Biochemist: We have a nanobody and its target, a DUF4314 domain-containing protein from Schlesneria, each numbered sequentially along the chain shown.

Target: MARKKASGGLEGKRIRVRDGVTSPEFADVSFGGWTGVVTEVTGKPPSLKLVIEWDGETLGKMPRDYVTRCESQQLFYQMACLNEADVELLG

Starting nanobody: QVQLVQSGGGLVQAGGSLRLSCAASVRTFSELTLGWYRQAPGKQRELVADIDSDGDTNYADSGKGRFTISRDNAKNTVYLQMNRLKPEDTAVYYCHALSPYDPSIFAWGQGTQVTVSS

Predicted starting complex, target first:
């Protein structure tokens, strides 16, 4: 069940990452155009943070060196946390 | 950055209880949102519960009414109390931490197997 006060109703929504956005962990890795679903929201408006689970299209195009770098640092490449301002809602 | 160390899993009969623990090595623990996800073989990792810095909780429907998330800021530890366990709860459980301020603070524990036998 979504956290209604903090989430603004964003949990479960599909998003696309805006052009120019990079990985918070690896500034040389572009997330622009990646798509996924919001699974969790934290923070307060206008500065919400969104946990995104990448969809199959994004996982299929994901750079292999990004996956390897995530695994070497015990990061889970199938999800990421981004600022609300860095994504746009789909549909 | 943030290291999360989990304990408390194991094998339990259906109807039983387990308490999972996750300790964090970070000075800003009280500011973080803490949570638990689980992943069964061949499935995606799914949210189980989370708790924010104000103590507000969020539960997935699959464990609602049976699972309780709590935090102890003095011990830098988040807990998941799981009651009335079902075989369907069998999964690897992962704690995680995320910051309401800094998206690069998004960390996972090593995972703890929970196996519920019928």

How does the nanobody sit?

Structural biologist: Every structure and binding outcome here is computed, not measured in the lab. The nanobody meets the target's strands with both loops and framework. Its Y37 hydrogen-bonds to target T39 and E40, H96 to target E40, and T33 to target T42. In CDR3, L98 rests on target E40 and T42, P103 on target P24, K49 and C81, and F106 on target V51, M79, A80 and C81. Framework R45 and W108 lie against target F76.

Biochemist: Taking that as the parent, characterise the binding outcome of T33D+D102S.

Structural biologist: Greatly impaired predicted binding, with no reliable pose. T33 hydrogen-bonded to target T42, while D102 only grazed target K49. Aspartate at 33 may be repelled by target E40, but either substitution could be responsible.

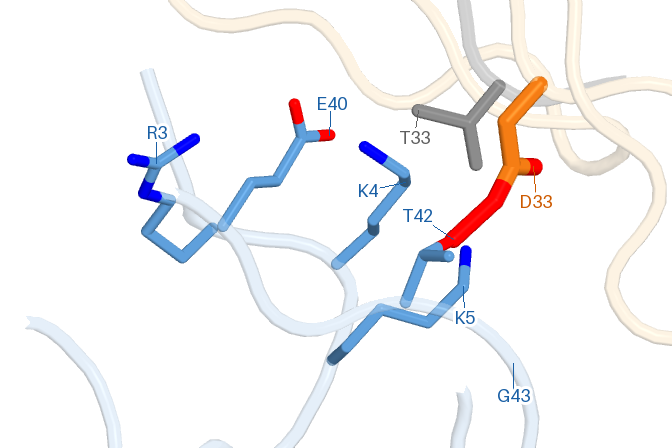
T33D near target E40 and T42, with the old side chain gray, the new one orange and target residues blue. In every panel, a dashed line is a polar contact in that particular model; the discussion ignores those that don't recur across predictions.

Biochemist: D50G: keep or toss, binding-wise?

Structural biologist: Toss; predicted binding worsens, and the pose becomes uncertain. D50 in CDR2 packed against target E40 despite their like charges. Glycine removes the repulsion, but the lost packing or added flexibility may cost more.

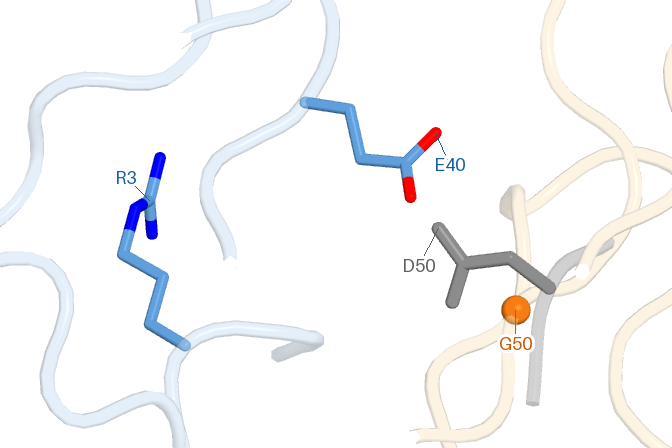
D50G with target R3 and E40.

Biochemist: Does L98Y make the association less stable?

Structural biologist: Yes, much less stable in the prediction, with no dependable pose. Leucine lay against target E40 and T42, where a rigid phenol ring probably fits poorly.

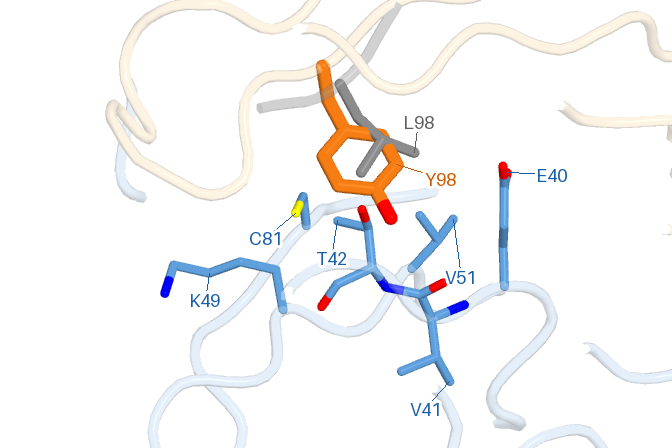
L98Y laid onto the parent's pose, near target E40, T42 and V51.

Biochemist: Where does P103S+S104V stand relative to the parent?

Structural biologist: Far behind in predicted binding, without a settled pose. P103 covered target P24, K49 and C81, and S104 also met target P24. Polar serine may serve that patch badly, though I cannot separate the substitutions.

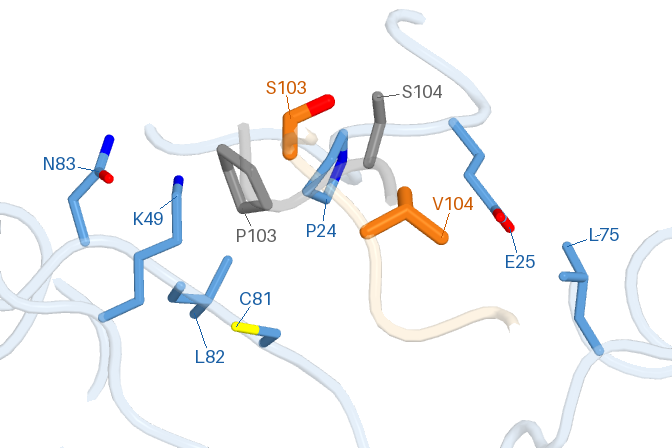
P103S+S104V with target P24, K49 and C81.

Biochemist: Up, down, or flat: binding after S99N?

Structural biologist: Sharply down, by prediction, and no clear pose emerges. S99 only brushed target T42 and K49, so contacts explain little. Perhaps it helps shape CDR3.

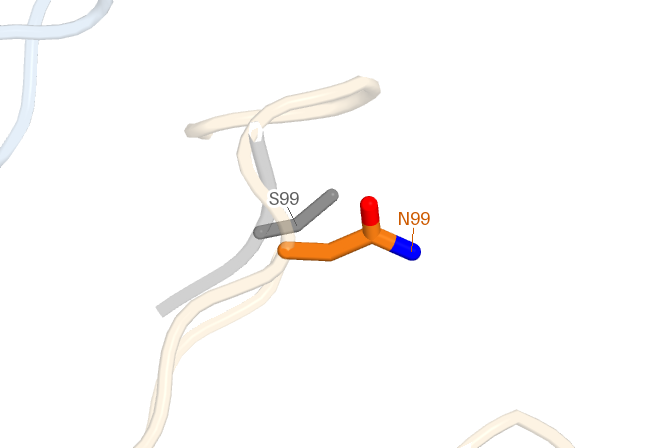
S99N laid onto the parent's pose, with no target residue close enough to draw.

Biochemist: Characterise the outcome of L98T+D102E.

Structural biologist: Severely impaired modelled binding, with the placement unresolved. Threonine offers target E40 and T42 less packing surface than leucine, and glutamate lengthens an acid that hardly reached target K49. Either could matter.

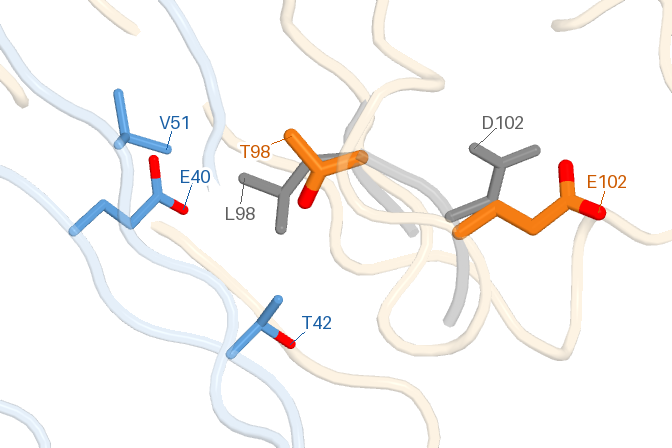
L98T+D102E laid onto the parent's pose, near target E40, T42 and V51.

Biochemist: S53A+P103V: keep or toss?

Structural biologist: Keep; predicted binding improves, and this becomes the parent. Position 53 makes no steady contact either way. V103 retains proline's contacts with target P24, K49 and C81 and adds target L82 and N83. A branched hydrophobe plausibly covers this patch better, although this candidate alone cannot assign the credit.

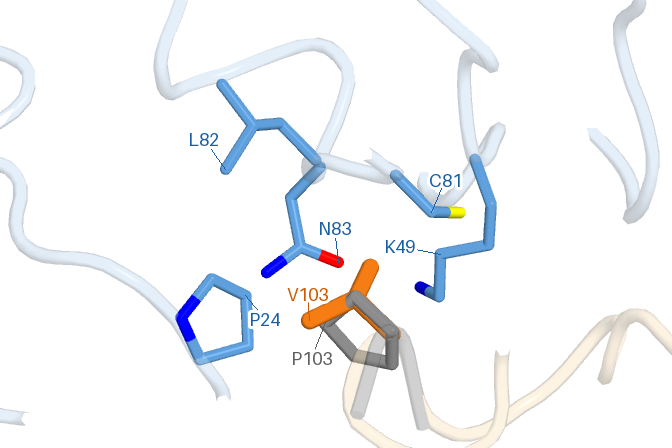
P103V with target P24, K49, C81, L82 and N83.

Biochemist: Does N58D+P100F make the association less stable?

Structural biologist: Yes, it is predicted to be less stable than the new parent. D58 keeps asparagine's packing on target R3 and adds a hydrogen bond to the target's K4 backbone. P100 skimmed target T42, G43, S47 and K49, whereas F100 presses on target G43 and K44. Framework L47 also gains target E40. These added contacts do not explain the decline.

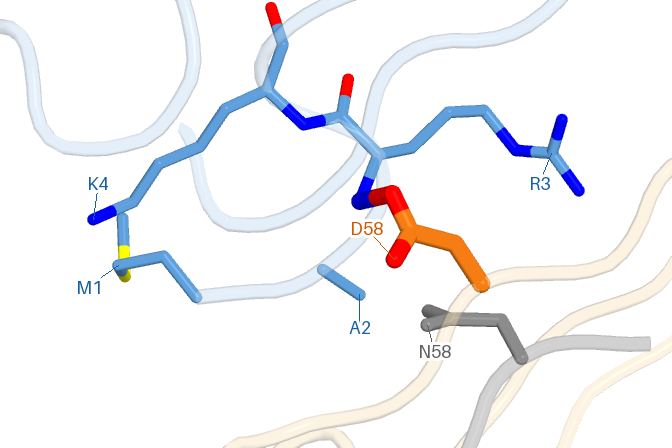
N58D with target R3 and K4.

Biochemist: Where does D102Q stand against the parent?

Structural biologist: Far behind in the prediction, with no trustworthy pose. D102 only grazed target K49, but its charge may attract that lysine or support the loop. Charge may not be everything, since the candidate containing D102E also fared badly.

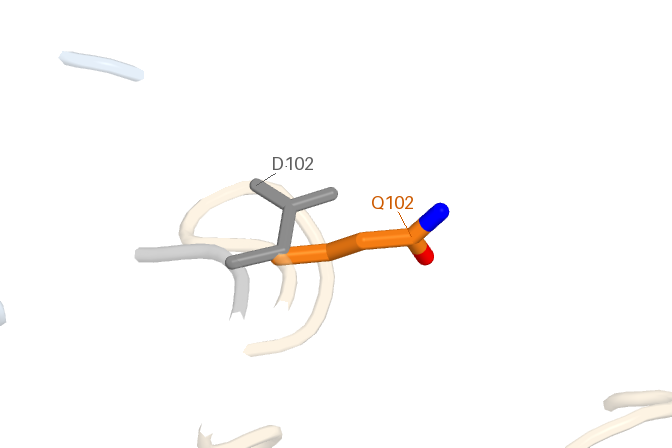
D102Q laid onto the parent's pose, with no target residue close enough to draw.

Biochemist: Up, down, or flat after H96N+L98F?

Structural biologist: Predicted binding is far down, and the pose is in doubt. H96 hydrogen-bonded to target E40, and in this parent L98 sits on target T42 and V51. Asparagine may fall short of the glutamate, or phenylalanine may crowd the strands.

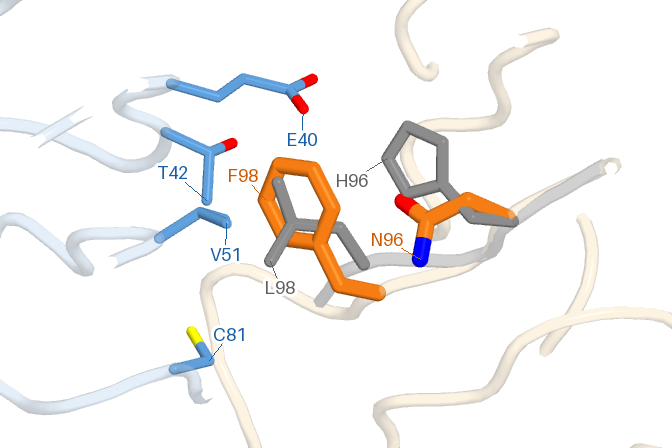
H96N+L98F laid onto the parent's pose, near target E40, T42 and V51.

Biochemist: Characterise the outcome of F106V.

Structural biologist: Greatly impaired predicted binding, with no firm placement. The ring spanned target V51, M79, A80 and C81. Valine is hydrophobic too, but probably too short to fill that space.

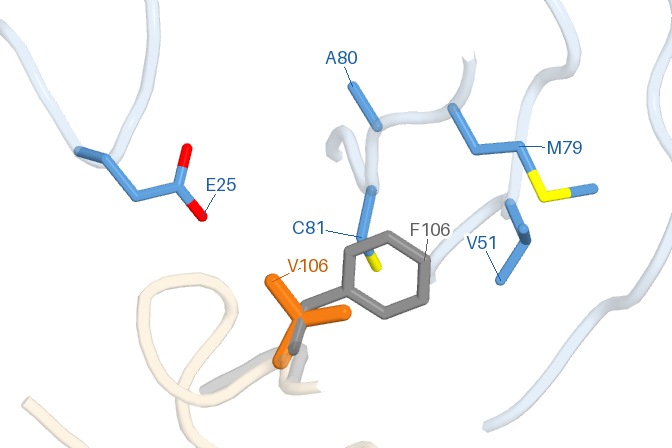
F106V laid onto the parent's pose, near target V51, M79, A80 and C81.

Biochemist: T33Y+D52N: keep or toss?

Structural biologist: Toss; modelled binding worsens greatly, leaving no credible pose. In this parent T33 lightly touches target E40 and T42, and D52 grazes target K5. Tyrosine's bulk or the loss of an acid near that lysine could be responsible.

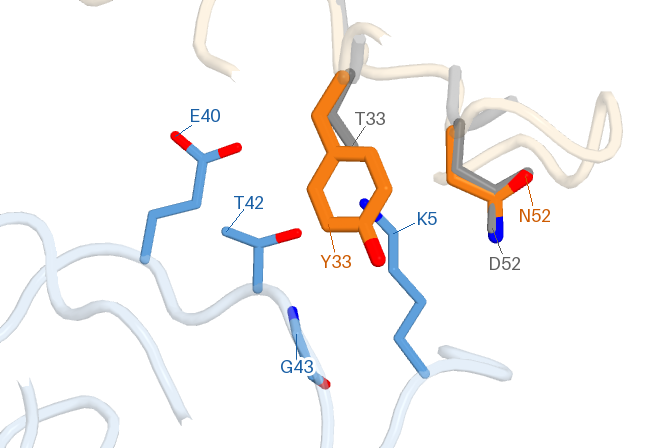
T33Y+D52N laid onto the parent's pose, near target K5, E40 and T42.

Biochemist: Does Y101F+F106R make the association less stable?

Structural biologist: Yes, far less stable as computed, with no reliable pose. Y101 hardly met target K49, while F106 covered the hydrophobic patch around target V51 and M79. I suspect the charged arginine there, though this pair cannot prove it.

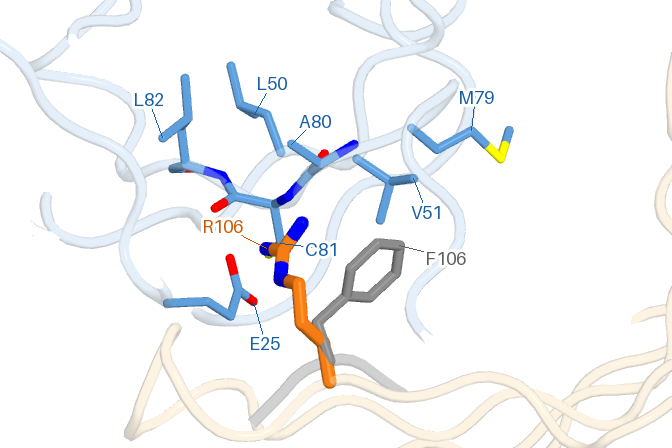
F106R laid onto the parent's pose, near target V51, M79, A80 and C81.

Biochemist: Where does F106W stand relative to the parent?

Structural biologist: Far behind in predicted binding, and its placement is uncertain. Tryptophan is aromatic but larger. Together with the valine result, this suggests that target V51, M79, A80 and C81 select for size and shape as well as hydrophobicity.

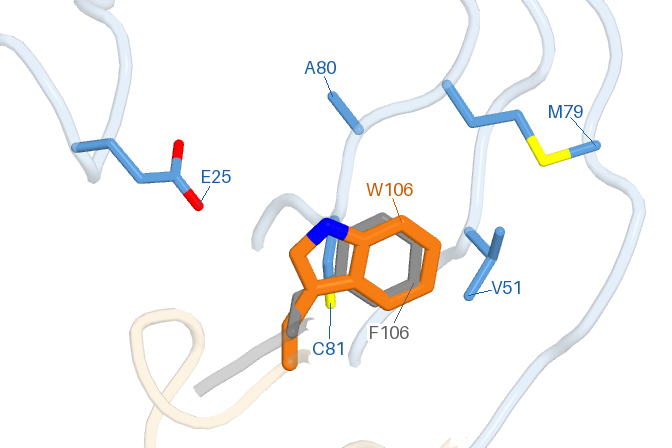
F106W with target V51, M79, A80 and C81.

Biochemist: Up, down, or flat after V103P?

Structural biologist: Down, by prediction. Proline keeps target P24, K49 and C81 but gives up target L82 and N83. Elsewhere, P100 regains a backbone hydrogen bond to target K49, and D50 lies near the like-charged target E11. Because A53 stays, this reversal isolates a benefit from valine, probably its wider coverage.

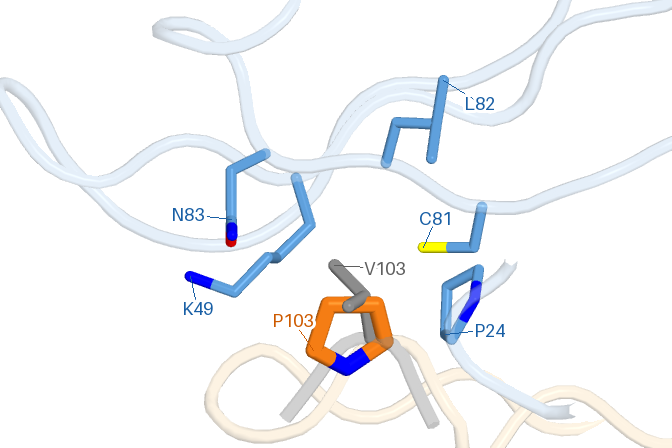
V103P with target P24, K49, C81, L82 and N83.

Biochemist: Characterise the outcome of Y101F.

Structural biologist: Essentially unchanged predicted binding, so the parent stays. Either ring just brushes target K49, and the hydroxyl seems dispensable. That points to arginine as the problem in Y101F+F106R.

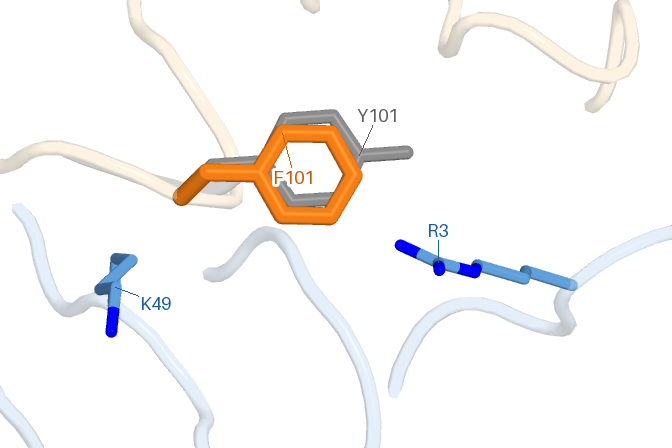
Y101F with target R3 and K49.

Biochemist: P100L: keep or toss?

Structural biologist: Toss; predicted binding worsens. Leucine packs on target T42, G43 and K49, which proline only skimmed. T33, Y37 and L47 gain packing on target T42, T39 and E40 respectively, but V103 loses target K49, C81 and L82. Proline may hold the loop so that valine seats properly.

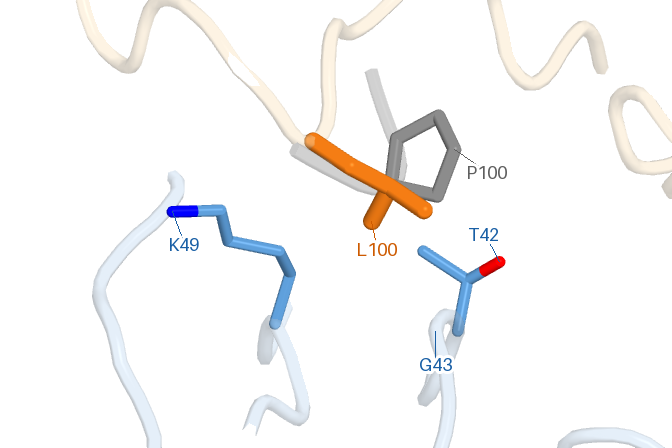
P100L with target T42, G43 and K49.

Biochemist: Does N58H make the association less stable?

Structural biologist: No, it is predicted to become more stable, so H58 is carried forward. N58 packed on target R3, whereas histidine has no steady contact, and D50 loses a salt bridge to that arginine. T33, Y37 and L47 gain packing on target T42, T39 and E40. P100L made the same gains, but here V103 keeps its contacts. The benefit looks indirect, and its cause is uncertain.

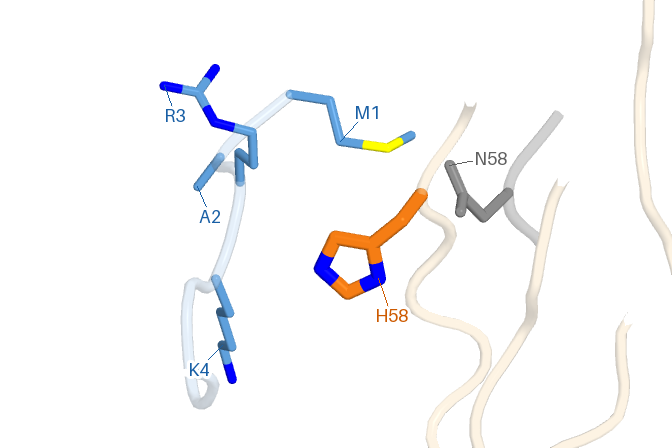
N58H with target R3 and K4.

Biochemist: Which design is best overall?

Structural biologist: The one carrying S53A+N58H+P103V. Its predicted binding is far better than the starting design's, with moderate confidence in the interface.

Final nanobody: QVQLVQSGGGLVQAGGSLRLSCAASVRTFSELTLGWYRQAPGKQRELVADIDADGDTHYADSGKGRFTISRDNAKNTVYLQMNRLKPEDTAVYYCHALSPYDVSIFAWGQGTQVTVSS

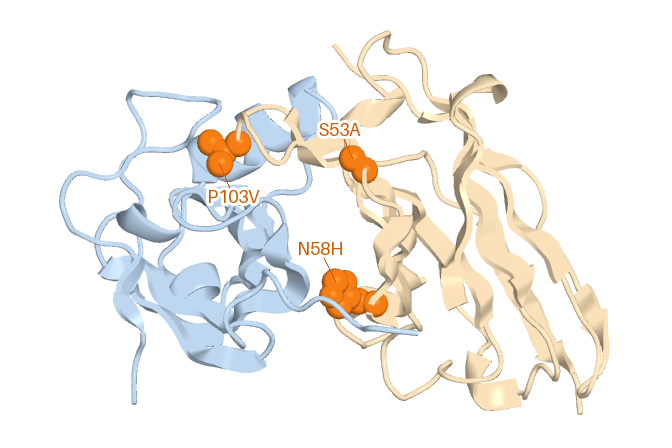
The final complex, with the target pale blue, the nanobody pale orange and side chains that differ from the start as orange spheres.

Biochemist: What does this target want from a binder?

Structural biologist: The predictions favor closely fitted hydrophobic side chains in CDR3: phenylalanine at 106 on target V51, M79, A80 and C81, leucine at 98 on target T42 and V51, and valine at 103 reaching from target P24 to L82 and N83. Beside them, hydrogen-bond donors pair with the strand: Y37 and H96 with target E40, and T33 with target T42, though none was substituted alone. Framework R45 and W108 cover target F76, and D54 forms a salt bridge with target K44.

They also favor histidine at 58 and retaining D50, S99, P100 and D102, although several of these make little direct contact. Position 101 accepts tyrosine or phenylalanine. They argue against resizing or charging 106, putting an aromatic ring at 98, or adding bulk at 100 at the expense of the packing at 103.